# Mutating a minibinder against nuclear transport factor 2

Target, fungal nuclear transport factor 2: MADINEIAKQFTDYYYSTFDSNRANLAPLYRDHSMLTWEDKQLQGTAAILNQLQGLPFAQVQHKVITRDAQPASDTVASILVLVTGQLLVDDGANVLSYSQMFHLVPDGGSYFVLNDVFRLVYG

Starting binder: SSERLTPQAIERIALRIFSEEFLERMRRASEEERERLFEEAVEELREEVERLIEEQRDILSEGEIKMLRPALNFAIEVQKARVSEYLRENQ

The predicted pose of the binder on its target:
């Protein structure tokens, strides 16, 4: 049995390290039919998703994961739902924003891609 | 050898090492041998990626290097899951 909690941990470490270092490199994790909800915006496809992420007003950002939960997403496919709650430390921590984010990871070609991505800032 | 190391390159290296032939070797091996074979493959992946990072240190940015080791760790965990699923389905 695959350890979905360890997969989720390693995925979020990779995702957030990439996001915080050079978020353009997230493009290969998305597909034409991937969807991102960023607050009240819904976007579909790698190009639209990357345009949104690269357009965010974060000169410097660091994700701090506080909680991470993982569950199988399907009875028939080894897909994984990952729920993160955490903080964005913007501009070396001058601004701290709480957030939640859900990833739906789907196996493809011996790896995983993000089919669904839902991001929300959490306001107290 | 001059191509920039990326997380996708790590993924391709991982799939080459954890080939279908490797999965079949794992299936046929005893439980004792499986642990050894798996760890040898992981070490091969780790050594190849670390070699490429060192080889390309002068052309990779700090940000690129920061993401490559998490990408390696993720690739290892993905391959562990692939091996586990293969063994379960093929008994």
């Amino acid at each position: 049995m695959a350890d979905i909690n360890e997969i989720a941990k390693q995925f979020t470490d990779y995702y957030y390290s990439t996001f915080d270092s050079n978020r353009a490199n997230l493009a290969p994790l998305y597909r034409d039919h991937s969807m991102l909800t960023w607050e009240d915006k819904q976007l579909q496809g790698t190009a639209a998703i990357l345009n949104q992420l690269q357009g965010l007003p974060f000169a410097q950002v660091q994700h701090k994961v506080i909680t991470r939960d993982a569950q199988p997403a399907s009875d028939t496919v080894a897909s994984i739902l990952v729920l993160v709650t955490g903080q964005l430390l913007v501009d070396d921590g001058a601004n701290v924003l709480s957030y939640s984010q859900m990833f739906h990871l789907v196996p493809d070609g011996g790896s995983y891609f993000v089919l669904n991505d839902v991001f929300r800032l959490v306001y107290g | 050898s001059s191509e920039r190391l990326t997380p996708q390159a790590i993924e391709r290296i991982a799939l080459r090492i954890f080939s279908e032939e490797f999965l079949e070797r794992m299936r046929r091996a005893s439980e004792e041998e499986r642990e050894r074979l798996f760890e040898e493959a992981v070490e091969e992946l780790r050594e190849e990626v670390e070699r490429l990072i060192e080889e390309q240190r002068d052309i990779l940015s700090e940000g690129e290097i920061k993401m490559l080791r998490p990408a390696l760790n993720f690739a290892i965990e993905v391959q562990k899951a692939r091996v586990s699923e293969y063994l379960r389905e093929n008994q």

All structures and binding effects here are predicted by computation rather than measured in a laboratory.

## Step 1: E11D, E77H

Problem: How do E11D in binder helix 1 and E77H in helix 4 fare against the starting design, our initial reference?

Solution: Predicted affinity falls. The shorter binder Asp11 loses Glu11's hydrogen bond to target Ser111. Binder His77 still contacts target Glu6 and Gln10 without Glu77's repelling negative charge, so the lost bond is the likelier cost.

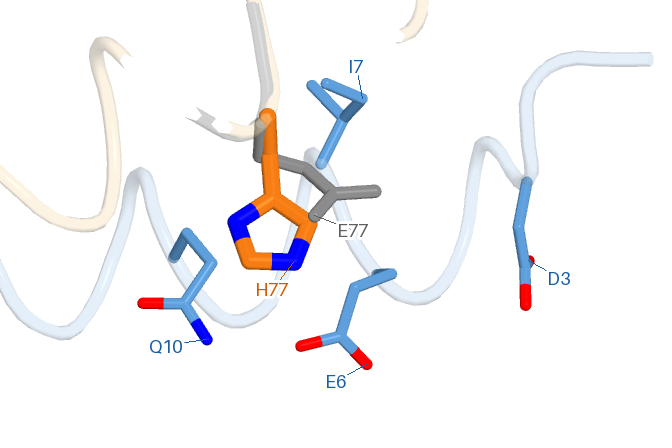
E77H with target Asp3, Glu6, Ile7 and Gln10 (old side chain gray, new orange, target blue). In every panel, a dashed line is a polar contact in that particular model; the text counts only contacts that most of the models share.

## Step 2: E11P, K66R, F74K

Problem: What happens when E11P accompanies K66R and F74K in helix 4?

Solution: The predicted loss is large, and no reliable binding pose emerges. Binder Phe74 normally nestles among target Gln10, Phe11, Tyr14 and Tyr112, a largely aromatic patch probably ill suited to charged lysine. Proline may also distort helix 1.

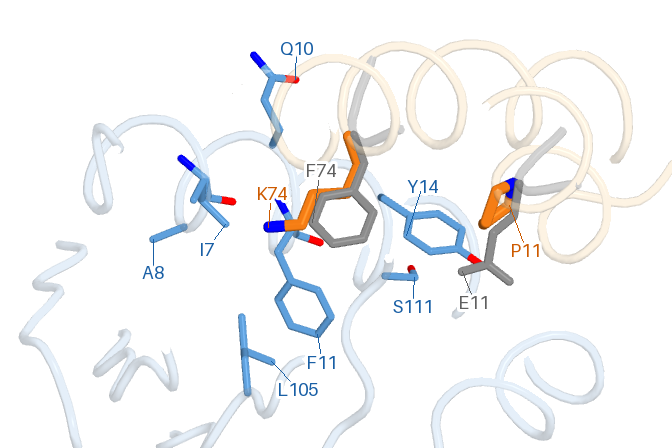
F74K and E11P overlaid on the reference pose, with target Gln10, Phe11, Tyr14 and Ser111.

## Step 3: P70S, Q79E

Problem: What follows from P70S and Q79E, both in helix 4?

Solution: Predicted affinity rises, and this becomes the reference. Binder Ser70 keeps proline's contact with target Tyr14 and trades target Ser17 for Asp13. Binder Glu79 loses glutamine's hydrogen bond to the backbone of target Gly110. Removing a proline may steady the helix enough to compensate, though neither mutation is tested alone.

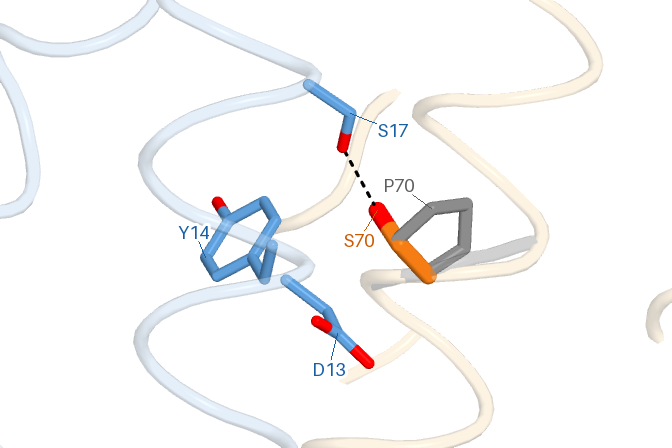
P70S with target Asp13, Tyr14 and Ser17.

## Step 4: E77Q, V78S

Problem: In helix 4, E77Q removes a charge and V78S adds a hydroxyl. What results?

Solution: The variant scores below the reference. Binder Gln77 retains contact with target Glu6, Ile7 and Gln10. Binder Ser78 keeps target Tyr112 but loses Ser111, and binder Arg82 leaves target Gly110. Serine probably suits the tyrosine ring less than nonpolar valine does.

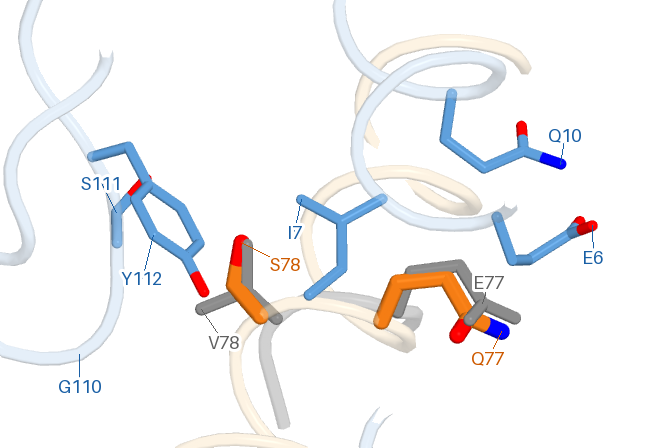
E77Q and V78S with target Glu6, Ile7, Gln10, Ser111 and Tyr112.

## Step 5: R4P, V78A, S84E

Problem: How does the loop mutation R4P combine with V78A and S84E in helix 4?

Solution: Predicted affinity falls sharply, and the binder shifts. Its Ala78 leaves target Ser111 and Tyr112 and only grazes Pro57, while its Glu84 loses serine's contact with target Met1. Shrinking valine may loosen an anchor. Binder position 4 makes no lasting contact either way.

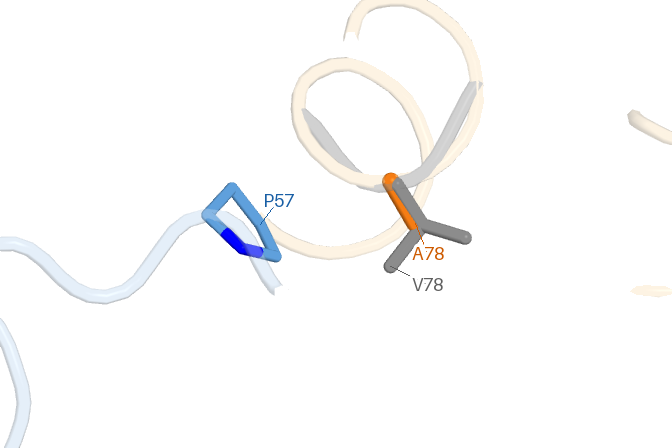
V78A with target Pro57, the old binder overlaid on the new pose.

## Step 6: G63A, S70T, E77R

Problem: G63A, S70T and E77R each enlarge a helix 4 residue. What is the effect?

Solution: This design scores far below the reference and cannot be placed reliably. Arginine might be expected to complement target Glu6, but its bulk, or threonine's branch beside target Tyr14, may interfere.

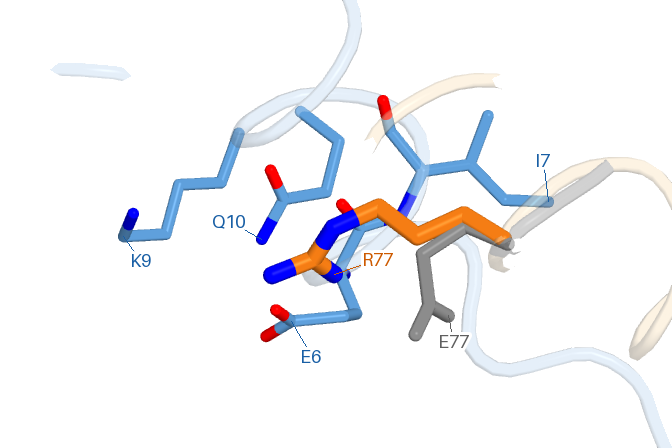
E77R overlaid on the reference pose, with target Glu6, Ile7, Lys9 and Gln10.

## Step 7: G63Q, S70V

Problem: What about G63Q with S70V?

Solution: A large predicted loss follows, with the pose uncertain. Valine branches near the backbone as threonine does, suggesting limited room beside target Asp13 and Tyr14. Both variants also replace binder Gly63 near target Ser21, however, so the cause stays open.

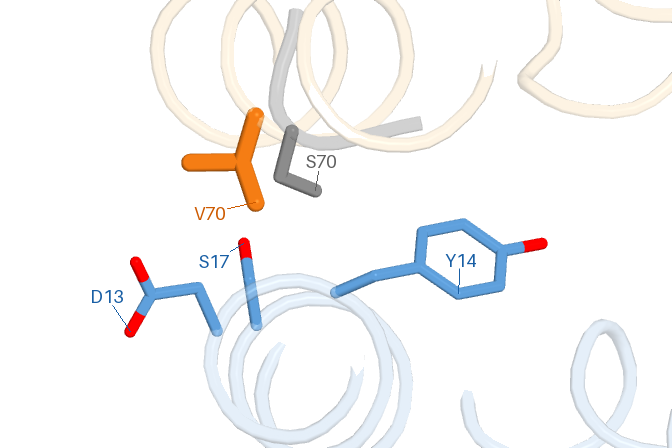
S70V with target Asp13, Tyr14 and Ser17.

## Step 8: Q8F, A71V, F74N

Problem: How does Q8F in helix 1 fare with A71V and F74N in helix 4?

Solution: Predicted affinity falls steeply, leaving no dependable pose. In the reference, binder Gln8 meets target Pro28 and binder Ala71 meets target Tyr14. Losing the binder's Phe74 ring is a plausible cause, as in step 2, though the larger residues could also crowd their partners.

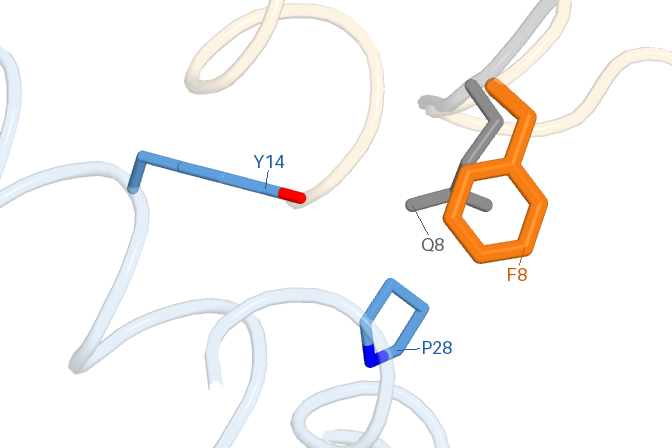
Q8F overlaid on the reference pose, with target Tyr14 and Pro28.

## Step 9: G63D, E77A, S84N

Problem: What do G63D, E77A and S84N, spread along helix 4, do together?

Solution: They bring a predicted gain and form the new reference. Binder Asp63 rests against target Ser21, which glycine only brushed. Binder Ala77 keeps contact with target Glu6, Ile7 and Gln10 without the charge repulsion. Binder Asn84 exchanges target Met1 for a hydrogen bond to Asp3. Elsewhere, binder Ala81 gains target Asp3 and Ile7, and binder Glu11 regains its bond to target Ser111, while contacts with target Ser17 and Gly110 fade. A small neutral residue at 77 may let the helix settle better, but any of the mutations could contribute.

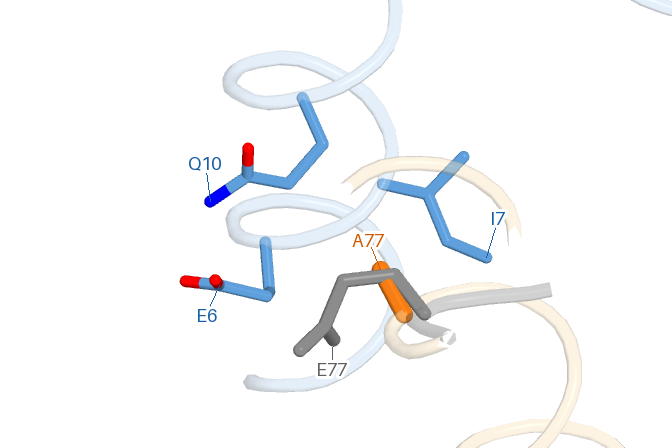
E77A with target Glu6, Ile7 and Gln10.

## Step 10: A77E, V78A

Problem: A77E restores glutamate and V78A trims its neighbor. How does the pair compare?

Solution: It scores below the reference. Binder Glu77 again puts negative charge beside target Glu6, while binder Ala78 still touches target Tyr112. The bond to target Ser111 and packing against target Ser21 disappear, apparently outweighing renewed contacts with target Met1, Ser17 and Gly110.

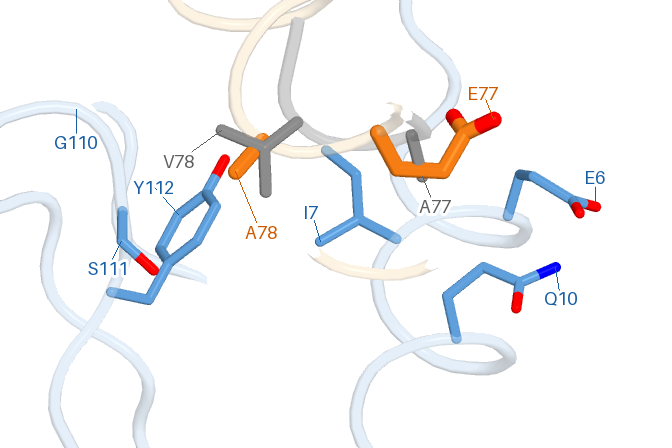
A77E and V78A with target Glu6, Gln10, Ser111 and Tyr112.

## Step 11: K80R, R82Y, N84E

Problem: What comes of K80R, R82Y and N84E, late in helix 4?

Solution: The result is a predicted loss. Binder Glu84 gives up asparagine's hydrogen bond to target Asp3, plausibly because two carboxylates repel. Binder Arg80 and Tyr82 find no stable partner, where their predecessors grazed target Asp3 and Gly110.

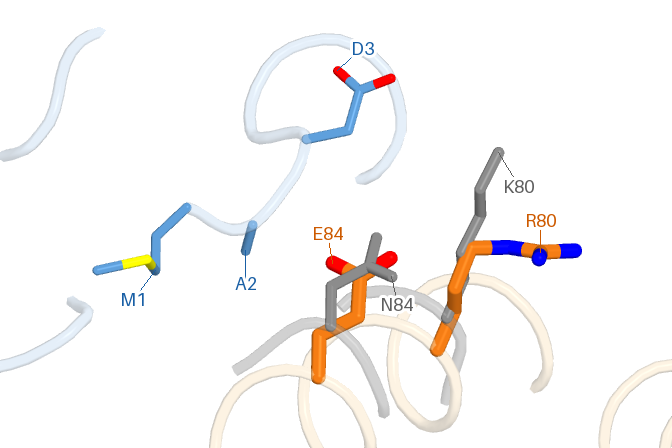
N84E and K80R with target Met1, Ala2 and Asp3.

## Step 12: L72V, A77E, N84E

Problem: How does helix 4 respond to L72V, A77E and N84E?

Solution: Predicted affinity falls. Binder Glu84 bonds to the backbone of target Ala2 instead of to Asp3, and binder Glu77 sits near target Glu6. Binder position 72 stays off the interface, so adding acids to an acidic region is the likelier explanation.

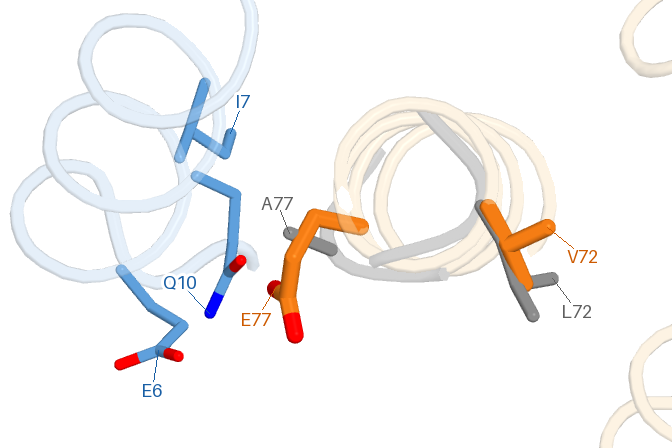
A77E and L72V with target Glu6, Ile7 and Gln10.

## Step 13: N84E, Y86W

Problem: What if N84E is paired with nearby Y86W?

Solution: The pair scores below the reference. Neither aromatic at binder position 86 engages the target, which points toward Glu84. Binder positions 81 and 84 both lose target Asp3, and a new contact between binder Arg88 and target Met1 apparently cannot compensate.

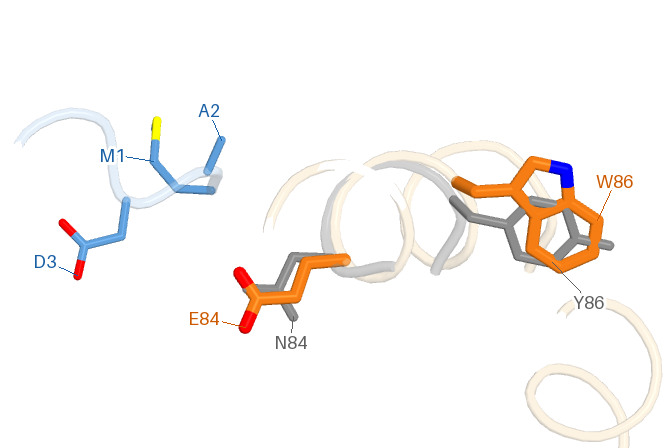
N84E and Y86W with target Met1, Ala2 and Asp3.

## Step 14: A77E, V78A, N84E

Problem: How do A77E, V78A and N84E behave together?

Solution: They give a predicted loss. Binder Ala78 keeps target Tyr112, but binder Glu77 faces target Glu6 and binder Glu84 swaps target Asp3 for the Ala2 backbone. As in steps 10 and 12, the bond to target Ser111 vanishes, suggesting that Glu77 affects distant contacts.

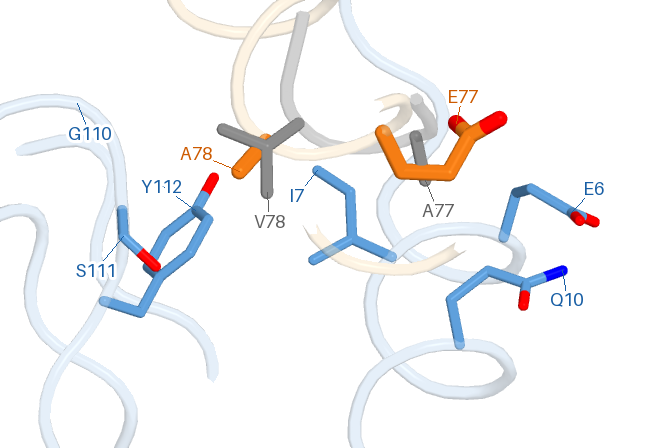
A77E and V78A with target Glu6, Ile7, Gln10 and Tyr112.

## Step 15: Q8R, E11R

Problem: Q8R and E11R make helix 1 more positive. What follows?

Solution: Predicted affinity falls a long way, and no trustworthy pose remains. Long, charged arginines may disrupt the reference's contact with target Pro28 and its hydrogen bond to target Ser111.

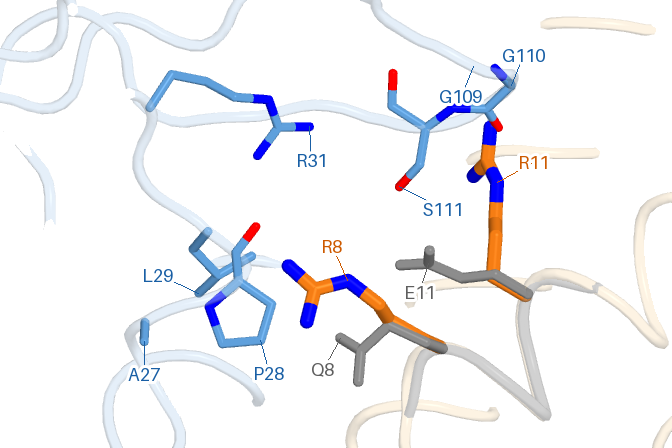
E11R and Q8R overlaid on the reference pose, with target Pro28, Arg31 and Ser111.

## Step 16: A77Y, V78L, N84K

Problem: What do the larger side chains of A77Y, V78L and N84K bring?

Solution: They bring a large predicted loss and an unresolved pose. Lysine could in principle pair with target Asp3, but tyrosine and leucine may overfill the space against target Ile7 and Tyr112.

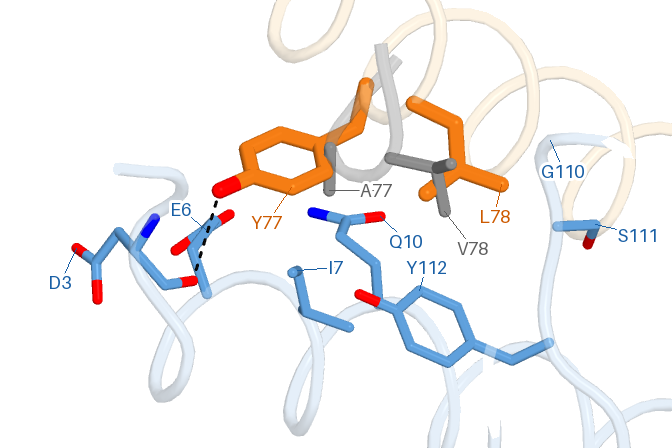
A77Y and V78L with target Glu6, Ile7, Gln10 and Tyr112.

## Step 17: E11H, V78S, K80N

Problem: How do E11H, V78S and K80N, spanning helices 1 and 4, fare?

Solution: The variant scores far below the reference, without a convincing placement. Replacing the binder's partners for both target Ser111 and Tyr112 may compound the costs of steps 1 and 4. Binder Lys80 only skims target Asp3 and probably matters less.

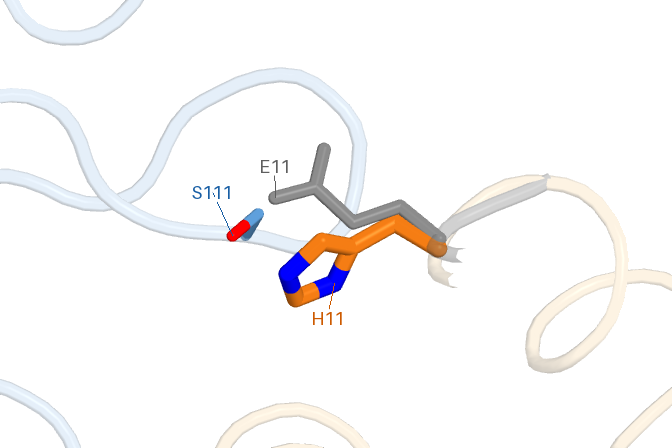
E11H overlaid on the reference pose, with target Ser111.

## Step 18: A71L, A77E

Problem: What happens when A71L and A77E replace two helix 4 alanines?

Solution: Predicted affinity falls sharply, and the pose is undetermined. Other designs with binder Glu77 still dock, so leucine crowding target Tyr14 is the likelier source of the extra loss.

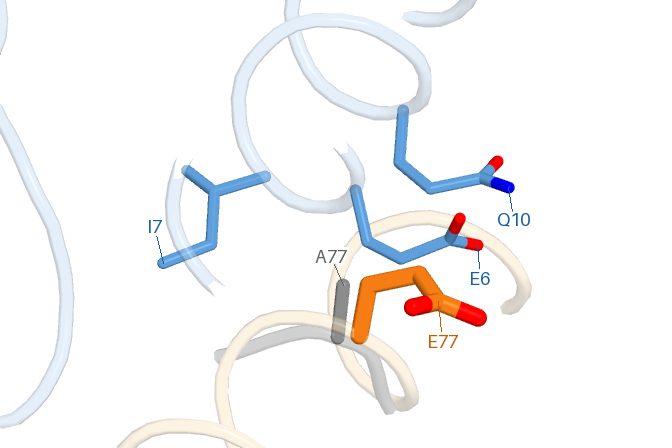
A77E overlaid on the reference pose, with target Glu6, Ile7 and Gln10.

## What this target wants

The best design comes from step 9, carries G63D, P70S, E77A, Q79E and S84N, and scores far above the start, with a confidently predicted interface.

Final binder: SSERLTPQAIERIALRIFSEEFLERMRRASEEERERLFEEAVEELREEVERLIEEQRDILSEDEIKMLRSALNFAIAVEKARVNEYLRENQ

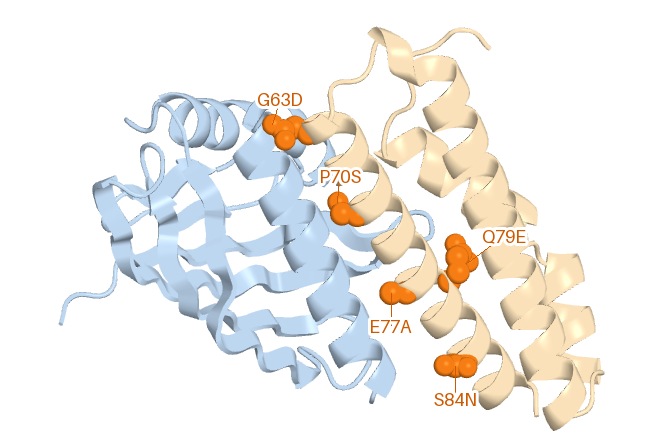
The final complex, target pale blue and binder pale orange, with side chains that differ from the start as orange spheres.

The predictions favor a nonpolar core on binder helix 4: aromatic Phe74 against target Phe11, Tyr14 and Tyr112, small Ala71 against target Tyr14, and medium-sized Val78 against target Tyr112. Near the target's acidic Asp3 and Glu6, they favor neutral binder residues, with small Ala77 and Ala81 and hydrogen-bonding Asn84. Around this core, binder Glu11 bonds to target Ser111, binder Pro7 and Ser70 meet target Tyr14, and binder Gln8, Asp63 and Met67 touch target Pro28, Ser21 and Thr18, respectively.

The predictions disfavor glutamate at binder positions 77 and 84, branching at 70, bulk at 71 and 77, and replacing Glu11, Phe74 or Val78. Since every step combines mutations, each of these preferences remains an inference.